Engineer: Which surface of the target does the binder cover?

Analyst: A patch of helices and adjoining loops on a bacterial DUF4325 domain-containing protein. All structures and outcomes here are computed rather than measured, so real binding may differ.

Engineer: The target is: MGQKTISIFDVVGGKAAVSTEDGERLFETISAFLEKDFDVVLDFANIETLITTFLNAAIGQLYSKYDSPFLRKHLRVRGLQPEDRDRMIKTIERAKEYFKDKENTEKDIREAFDDE

The starting minibinder, two helices joined by a loop, is: QKELMQKIINVRFMIEGFMADMDDKPNPSSGGYTKKEIKEIKKKQMKRYKKKFKKLLKELKKLQQ

Predicted starting complex, target first:
């Protein structure tokens, strides 16, 4: 349909992307647009503090719903400072590996009960 | 039951992320956040997710009995 640009500064209300609550809210917003067939651009301009827990909540969790080819095609990021680029890349790599085999993850969770 | 398990999977993902030693140094552009402040923020976040994880596991265990 079209493209939605989301200002991270507007989402978090300032320069600091440090809240998992904000991250979860952003995750829901991105998901909603993707489900409506929008391409999404995340604009990190004016973000001075970006921590991995925000990224895990907002971006990492997307890999629980969408595969990497889909996100690569329909979700774009811009305006990251160099160190934040590295954080984003590592977040994505960890998320892809974690959500790759939900059946194994589910099995591990259930097996933890059997030892209790 | 599917929704409950998916929540547990995602909460576990968040908890493992806190532990994955991505030591967040303040960026050069941290805007006043110190290393200590970031550490305290992450510690509070981890406690909240661990509490949620335990609650969700109790709910799952009840459904399996």
């Amino acid at each position: 349909m079209g493209q939605k640009t989301i200002s991270i500064f507007d989402v978090v209300g300032g320069k600091a992307a440090v809240s998992t609550e904000d991250g979860e809210r952003l995750f829901e917003t991105i998901s909603a647009f993707l489900e409506k067939d929008f391409d999404v651009v995340l604009d990190f301009a004016n973000i001075e503090t970006l921590i991995t827990t925000f990224l895990n909540a907002a971006i990492g969790q997307l890999y629980s719903k969408y595969d990497s080819p889909f996100l690569r095609k329909h979700l774009r990021v811009r305006g990251l400072q160099p160190e934040d680029r590295d954080r984003m890349i590592k977040t994505i790599e960890r998320a892809k590996e974690y959500f790759k085999d939900k059946e194994n993850t589910e099995k591990d969770i259930r097996e933890a009960f059997d030892d209790e | 039951q599917k929704e409950l398990m998916q929540k547990i999977i995602n909460v576990r993902f968040m908890i493992e992320g806190f532990m994955a030693d991505m030591d967040d140094k303040p960026n050069p552009s941290s805007g006043g956040y110190t290393k200590k402040e970031i550490k305290e923020i992450k510690k509070k976040q981890m406690k909240r997710y661990k509490k949620k994880f335990k609650k969700l596991l109790k709910e799952l265990k009840k459904l399996q009995q």

Are Ile9Leu, Arg12Ala and Ile38Met likely to reinforce the interaction?

Analyst: In the binder's first helix, Ile9 meets target Tyr98, Phe99 and Thr105, and Arg12 meets Tyr98 and Ile109. In its second, Ile38 meets target Ile51. Predicted binding is undermined, so the start remains our baseline. Leu9 leaves target Phe99 and Ala12 loses Ile109, probably loosening the first helix.

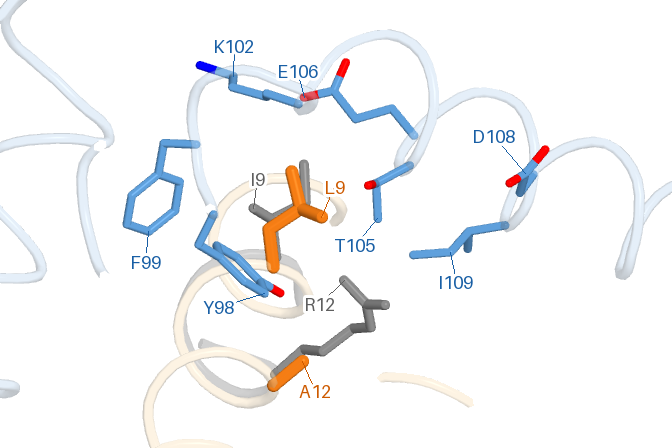
Ile9Leu and Arg12Ala, with old side chains gray, new ones orange, and target residues including Tyr98 and Ile109 blue. In every panel, a dashed line is a polar contact in that particular model; only those that persist from model to model count as bonds in the text.

Engineer: Do Ile8Asp, Met14Tyr, Asp24Asn and Gln45Val sacrifice strength?

Analyst: The originals touch target Ile109, Ala57, Arg87 and Thr53 respectively, among others. Much predicted strength is sacrificed. No reliable pose emerges, so contacts cannot explain why.

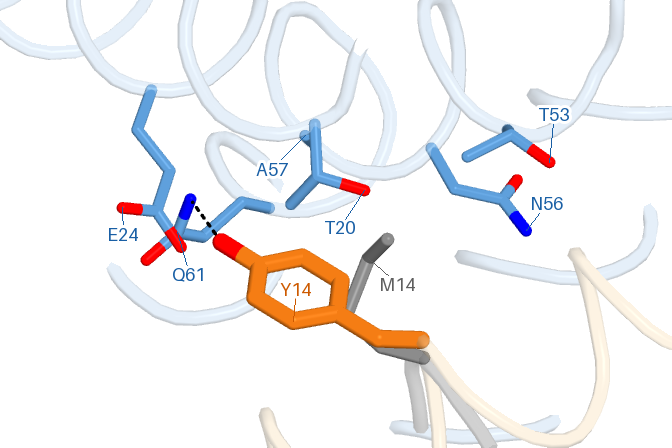
Met14Tyr with target Asn56, Ala57 and Gln61.

Engineer: Characterise Phe18Ile, Asp21Thr, Ser30Gly and Gly31Ser.

Analyst: Phe18 rests on target Thr53, and Asp21 lacks a steady partner. In the loop, Ser30 hydrogen-bonds to target Glu48 and Thr49, which Gly31 grazes. The prediction is favourable, making this the baseline. Ile18 keeps its contact and Gly30 lets go, while Thr21 hydrogen-bonds to target Thr52 and Ser31 to target Thr49. Small hydroxyl side chains plausibly suit these threonines, though no change is isolated.

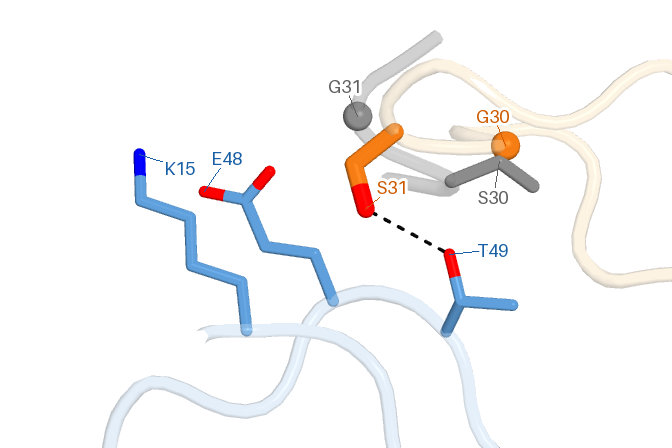
Gly31Ser and Ser30Gly with target Glu48 and Thr49.

Engineer: Are Met14Phe, Asn27Arg and Tyr33Leu likely to reinforce binding?

Analyst: Met14 lies against target Asn56 and Ala57. Asn27 hydrogen-bonds to target Glu48, Asp84 and Arg87, and Tyr33 covers target Ala16 and Thr49. Binding is expected to be badly undermined. Arg27 loses those bonds, and Phe14 takes over target Gln61 from binder Phe13, suggesting crowding.

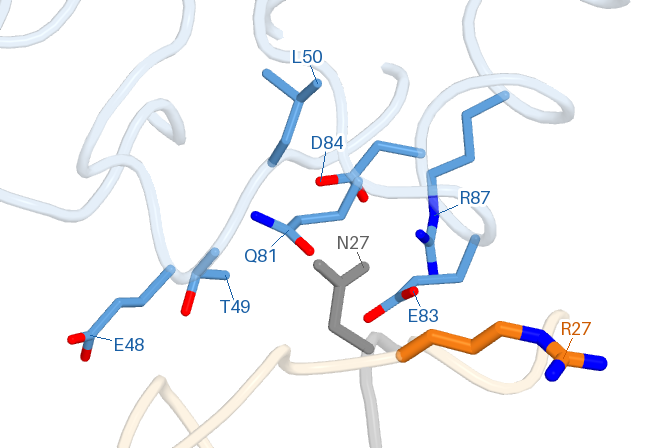
Asn27Arg with target Glu48, Asp84 and Arg87.

Engineer: Do Asn10Tyr, Phe13Glu, Lys25Asp and Asn27Lys cost strength?

Analyst: Asn10 meets target Ser64 and Phe99, and Phe13 nestles among target Asn56, Gly60, Gln61, Arg94, Ala95, Tyr98 and Phe99. Lys25's backbone and Asn27 bond to target Arg87. Yes, predicted strength falls. Tyr10 and Lys27 find other partners, and Glu13 bonds to target Asn56 but loses much of the ring's packing. A carboxylate probably suits that pocket poorly.

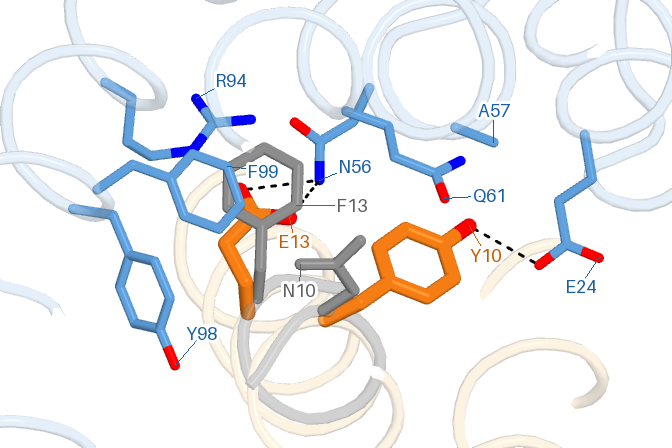
Phe13Glu and Asn10Tyr with target Glu24, Asn56 and Tyr98.

Engineer: What is the effect of Arg12Lys, Met14Trp, Asp24Tyr and Gly30Ser?

Analyst: Arg12 hydrogen-bonds to target Tyr98, Met14 meets target Asn56 and Ala57, and the loop pair touch little. The prediction is strongly unfavourable. Trp14 reaches target Glu24 and Gln61, and binder Phe13 again loses Gln61. A ring at 14 may disturb its neighbour.

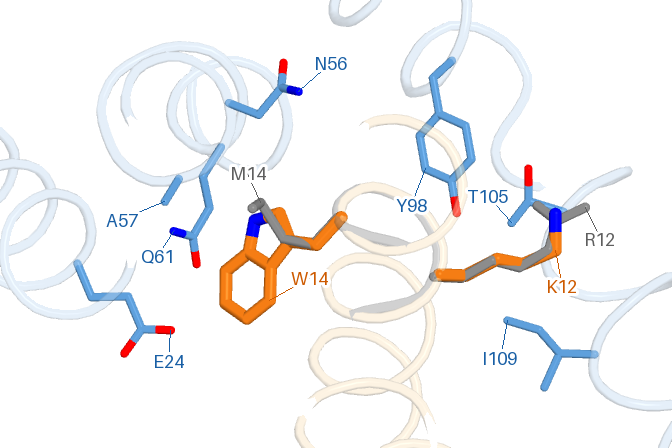
Met14Trp and Arg12Lys with target Gln61, Tyr98 and Ile109.

Engineer: Should Lys2Arg, Ile9Trp and Phe13Val reinforce the interaction?

Analyst: Lys2 has no lasting contact, while Ile9 and Phe13 share target Tyr98 and Phe99. Modelled binding is severely undermined. With no dependable pose, I can only infer that tryptophan overfills one site or valine underfills the other.

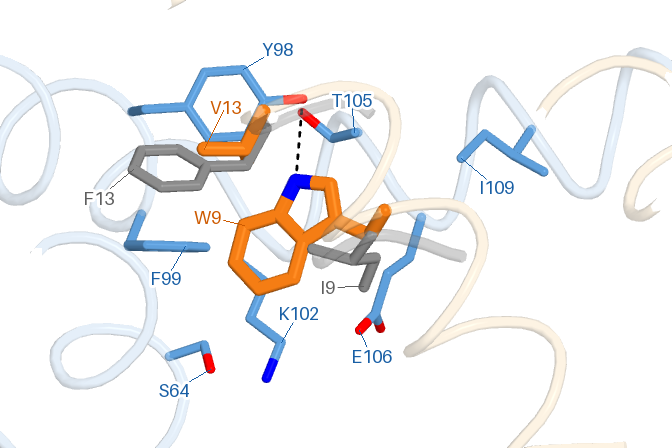
Ile9Trp and Phe13Val with target Tyr98 and Phe99.

Engineer: Is strength sacrificed by Phe13His, Ile18Leu, Lys42Leu and Arg48Gly?

Analyst: Phe13 fills its pocket, Ile18 and Lys42 touch target Thr53, and Arg48 forms a salt bridge with target Glu21. Yes, predicted strength drops sharply. Both leucines keep their contact, but His13 misses target Arg94 and Ala95, and Gly48 loses the bridge. Either loss could matter, as could glycine's tendency to loosen helices.

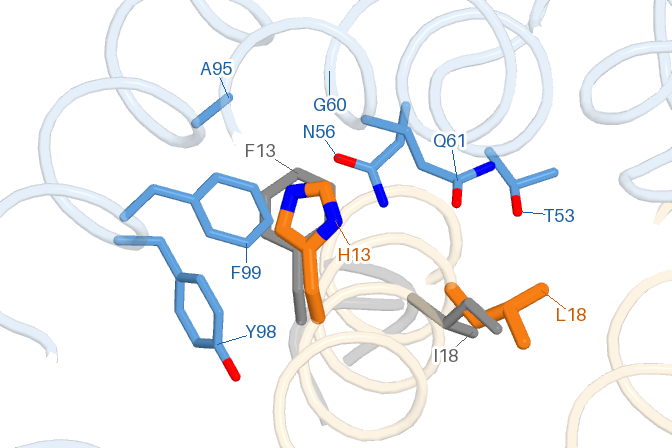
Phe13His and Ile18Leu with target Thr53, Tyr98 and Phe99.

Engineer: Characterise the step with Ile18Gln, Pro26Tyr, Tyr49Leu and Leu57Tyr.

Analyst: Ile18 touches target Thr53, Pro26 grazes target Arg87, and Leu57 meets target Phe113. Tyr49 covers target Thr20 and hydrogen-bonds to Glu24. Predicted binding suffers greatly. Gln18 and Tyr57 add hydrogen bonds, but Leu49 nearly disengages, probably lacking tyrosine's reach and hydroxyl.

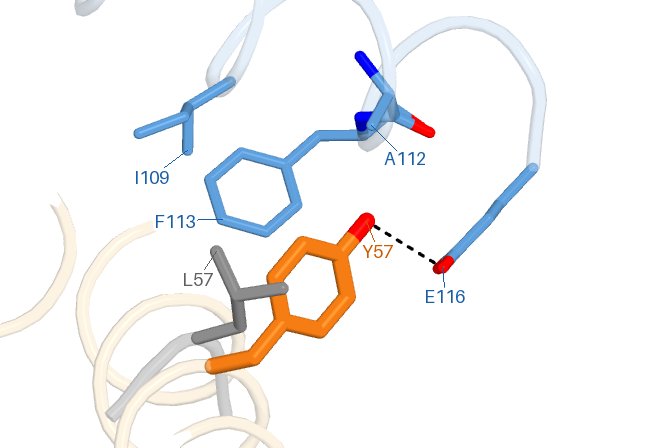
Leu57Tyr with target Ala112 and Phe113.

Engineer: Are Thr21Val, Tyr49Trp and Leu57His likely to reinforce binding?

Analyst: Thr21 bonds to target Thr52, Tyr49 to target Glu24, and Leu57 leans on target Phe113. No, the model has binding undermined. Trp49 and His57 stay in contact, but the Glu24 bond goes and Val21 detaches. The missing hydroxyls may be responsible.

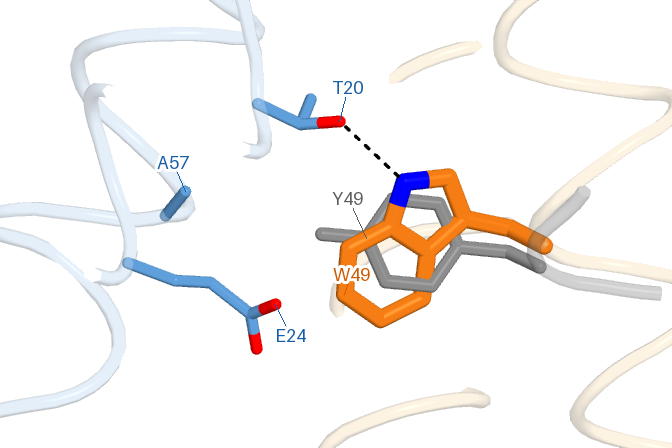
Tyr49Trp with target Thr20 and Glu24.

Engineer: Do Arg12Met, Ile41Val and Leu57Trp sacrifice strength?

Analyst: Arg12 spans target Tyr98 and Ile109, while the others meet target Val18 and Phe113 respectively. Yes, computed strength declines. Met12 keeps only Ile109, Val41 scarcely reaches Val18, and Trp57 retains Phe113. Lost charge at 12 or reach at 41 might explain it.

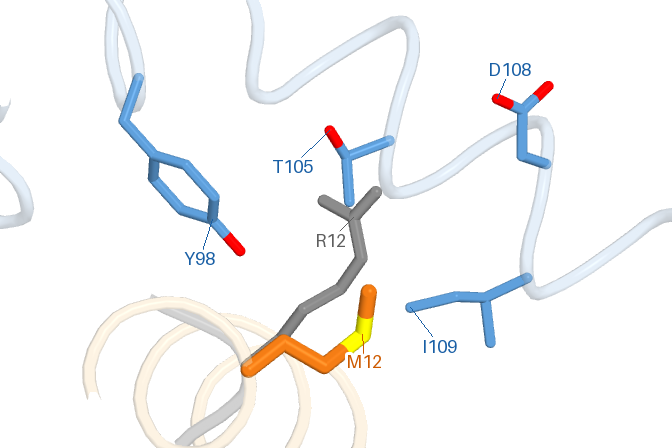
Arg12Met with target Tyr98 and Ile109.

Engineer: How do Gln6Met, Ile18Met, Ser29Arg and Tyr49Ile affect binding?

Analyst: Gln6, Ser29 and Tyr49 hydrogen-bond to target Lys102, Glu48 and Glu24 respectively, and Ile18 touches target Thr53. The prediction is very unfavourable. Those bonds vanish, Arg29 turns to target Gln81, and Ile49 loses contact. This again suggests that an aliphatic residue cannot replace Tyr49.

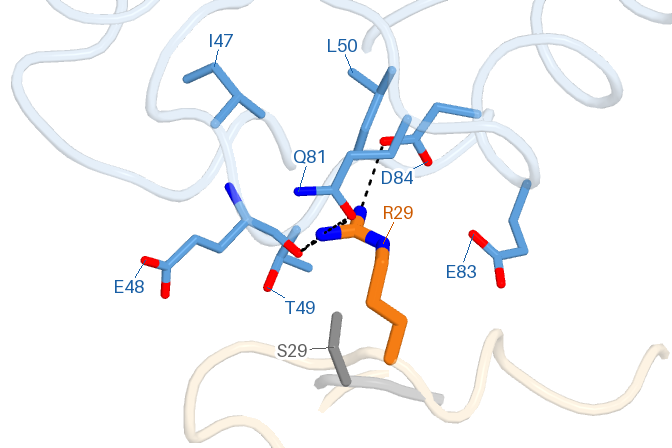
Ser29Arg with target Glu48 and Gln81.

Engineer: Might Val11Thr, Arg12Lys and Lys52Arg reinforce the interaction?

Analyst: Only Arg12 has steady partners, target Tyr98 and Ile109. Predicted binding is left about as is. Lys12 keeps only Ile109, and Arg52 gains a salt bridge with target Glu24. The Tyr98 bond seems dispensable, or else compensated.

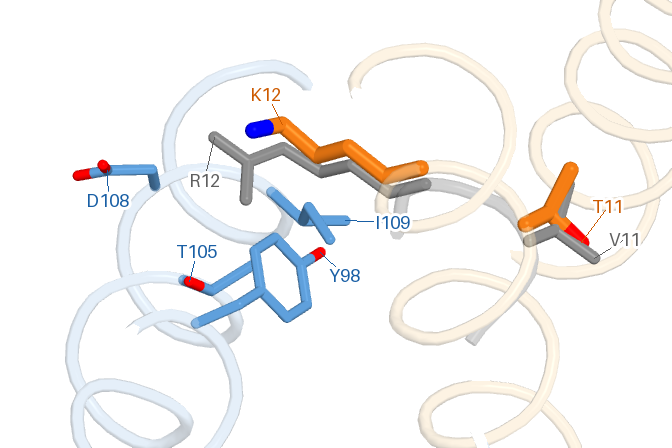
Arg12Lys and Val11Thr with target Tyr98 and Ile109.

Engineer: Do Met5Gln, Ile9Val, Glu16Lys and Leu57Ile cost strength?

Analyst: Met5 covers target Glu106, Ile109 and Arg110. Ile9 presses against target Tyr98, which Glu16 brushes, and Leu57 meets target Phe113. No, predicted strength is roughly preserved. Gln5 retains target Ile109, Val9 keeps most contacts, and Ile57 shifts to target Ala112. Similar shapes probably suffice here.

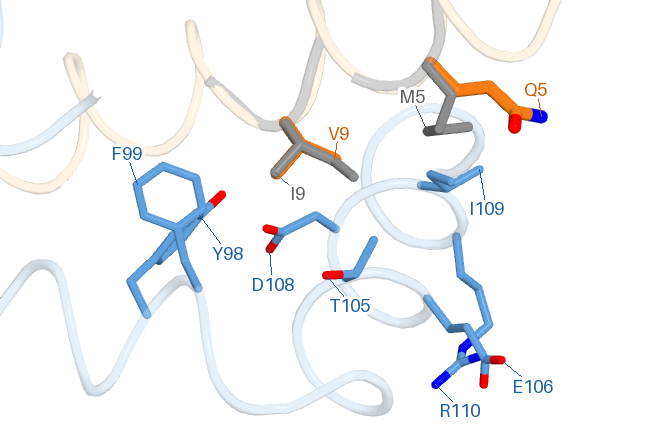
Ile9Val and Met5Gln with target Tyr98, Phe99 and Ile109.

Engineer: Characterise Arg12Lys, Tyr33Leu and Lys44Gln.

Analyst: Arg12 meets target Tyr98 and Ile109, Tyr33 meets target Ala16 and Thr49, and Lys44 is unengaged. The prediction is neutral. Lys12 again gives up Tyr98, and Leu33 only skims the target, so those contacts appear nonessential. That points to Met14Phe or Asn27Arg in the earlier step containing Tyr33Leu.

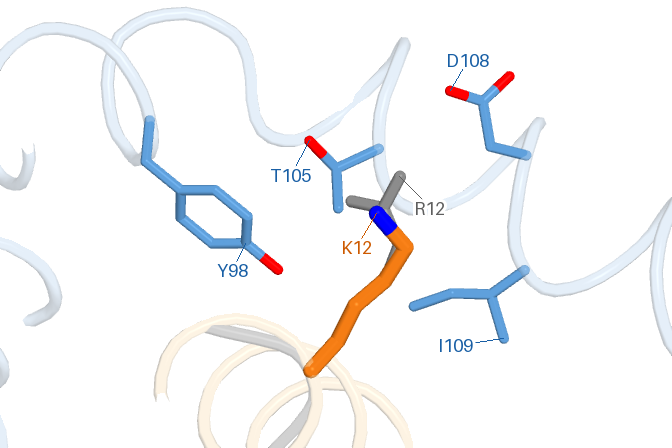
Arg12Lys with target Tyr98 and Ile109.

Engineer: Are Pro28Val, Lys35His and Lys44Gln likely to reinforce binding?

Analyst: Pro28, in the loop, touches target Glu83, and neither lysine has a steady partner. Yes, predicted binding is reinforced, and this becomes the baseline. Val28 merely brushes target Thr49 and the other two stay unengaged, so their own contacts don't explain it. The loop may resettle: binder Pro26 and Lys42 gain target Ile51, and Asn27's backbone bonds to target Thr49, although hydrogen bonds to target Thr52 and Arg87 go.

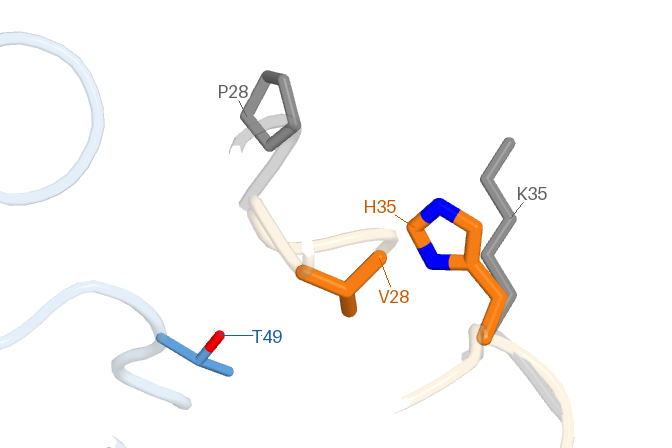
Pro28Val and Lys35His with target Thr49, the old binder laid onto the new pose.

Engineer: Which design is best overall?

Analyst: This baseline, predicted to bind far better than the start, with a confidently modelled interface. It carries Phe18Ile, Asp21Thr, Pro28Val, Ser30Gly, Gly31Ser, Lys35His and Lys44Gln: QKELMQKIINVRFMIEGIMATMDDKPNVSGSGYTHKEIKEIKKQQMKRYKKKFKKLLKELKKLQQ

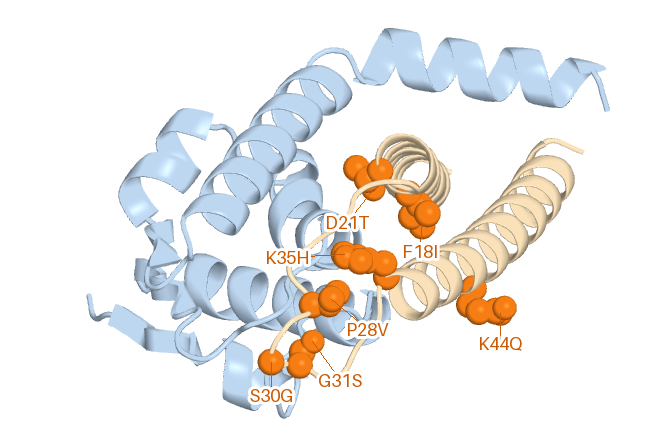
The final complex, target pale blue and binder pale orange, with side chains that differ from the start as orange spheres.

Engineer: What does this target want from a binder?

Analyst: Changes come in groups, so single-position preferences are inferences. On the first helix, the predictions favour Phe13 in the pocket by target Tyr98 and Phe99, flanked by isoleucine or valine at 9, a long positive side chain at 12 and flexible Met14. Further along, they favour Ile18 and Thr21 against target Thr53 and Thr52, and small polar loop residues, Asn27 and Ser31, bonding to target Thr49. On the second helix, they favour Gln45, Arg48 and Tyr49 as polar partners for target Thr53, Glu21 and Glu24 respectively.

They disfavour designs with a smaller or charged residue at 13, rings at 14 or 57, an uncharged residue at 12, or a replacement for Tyr49, even when new hydrogen bonds appear.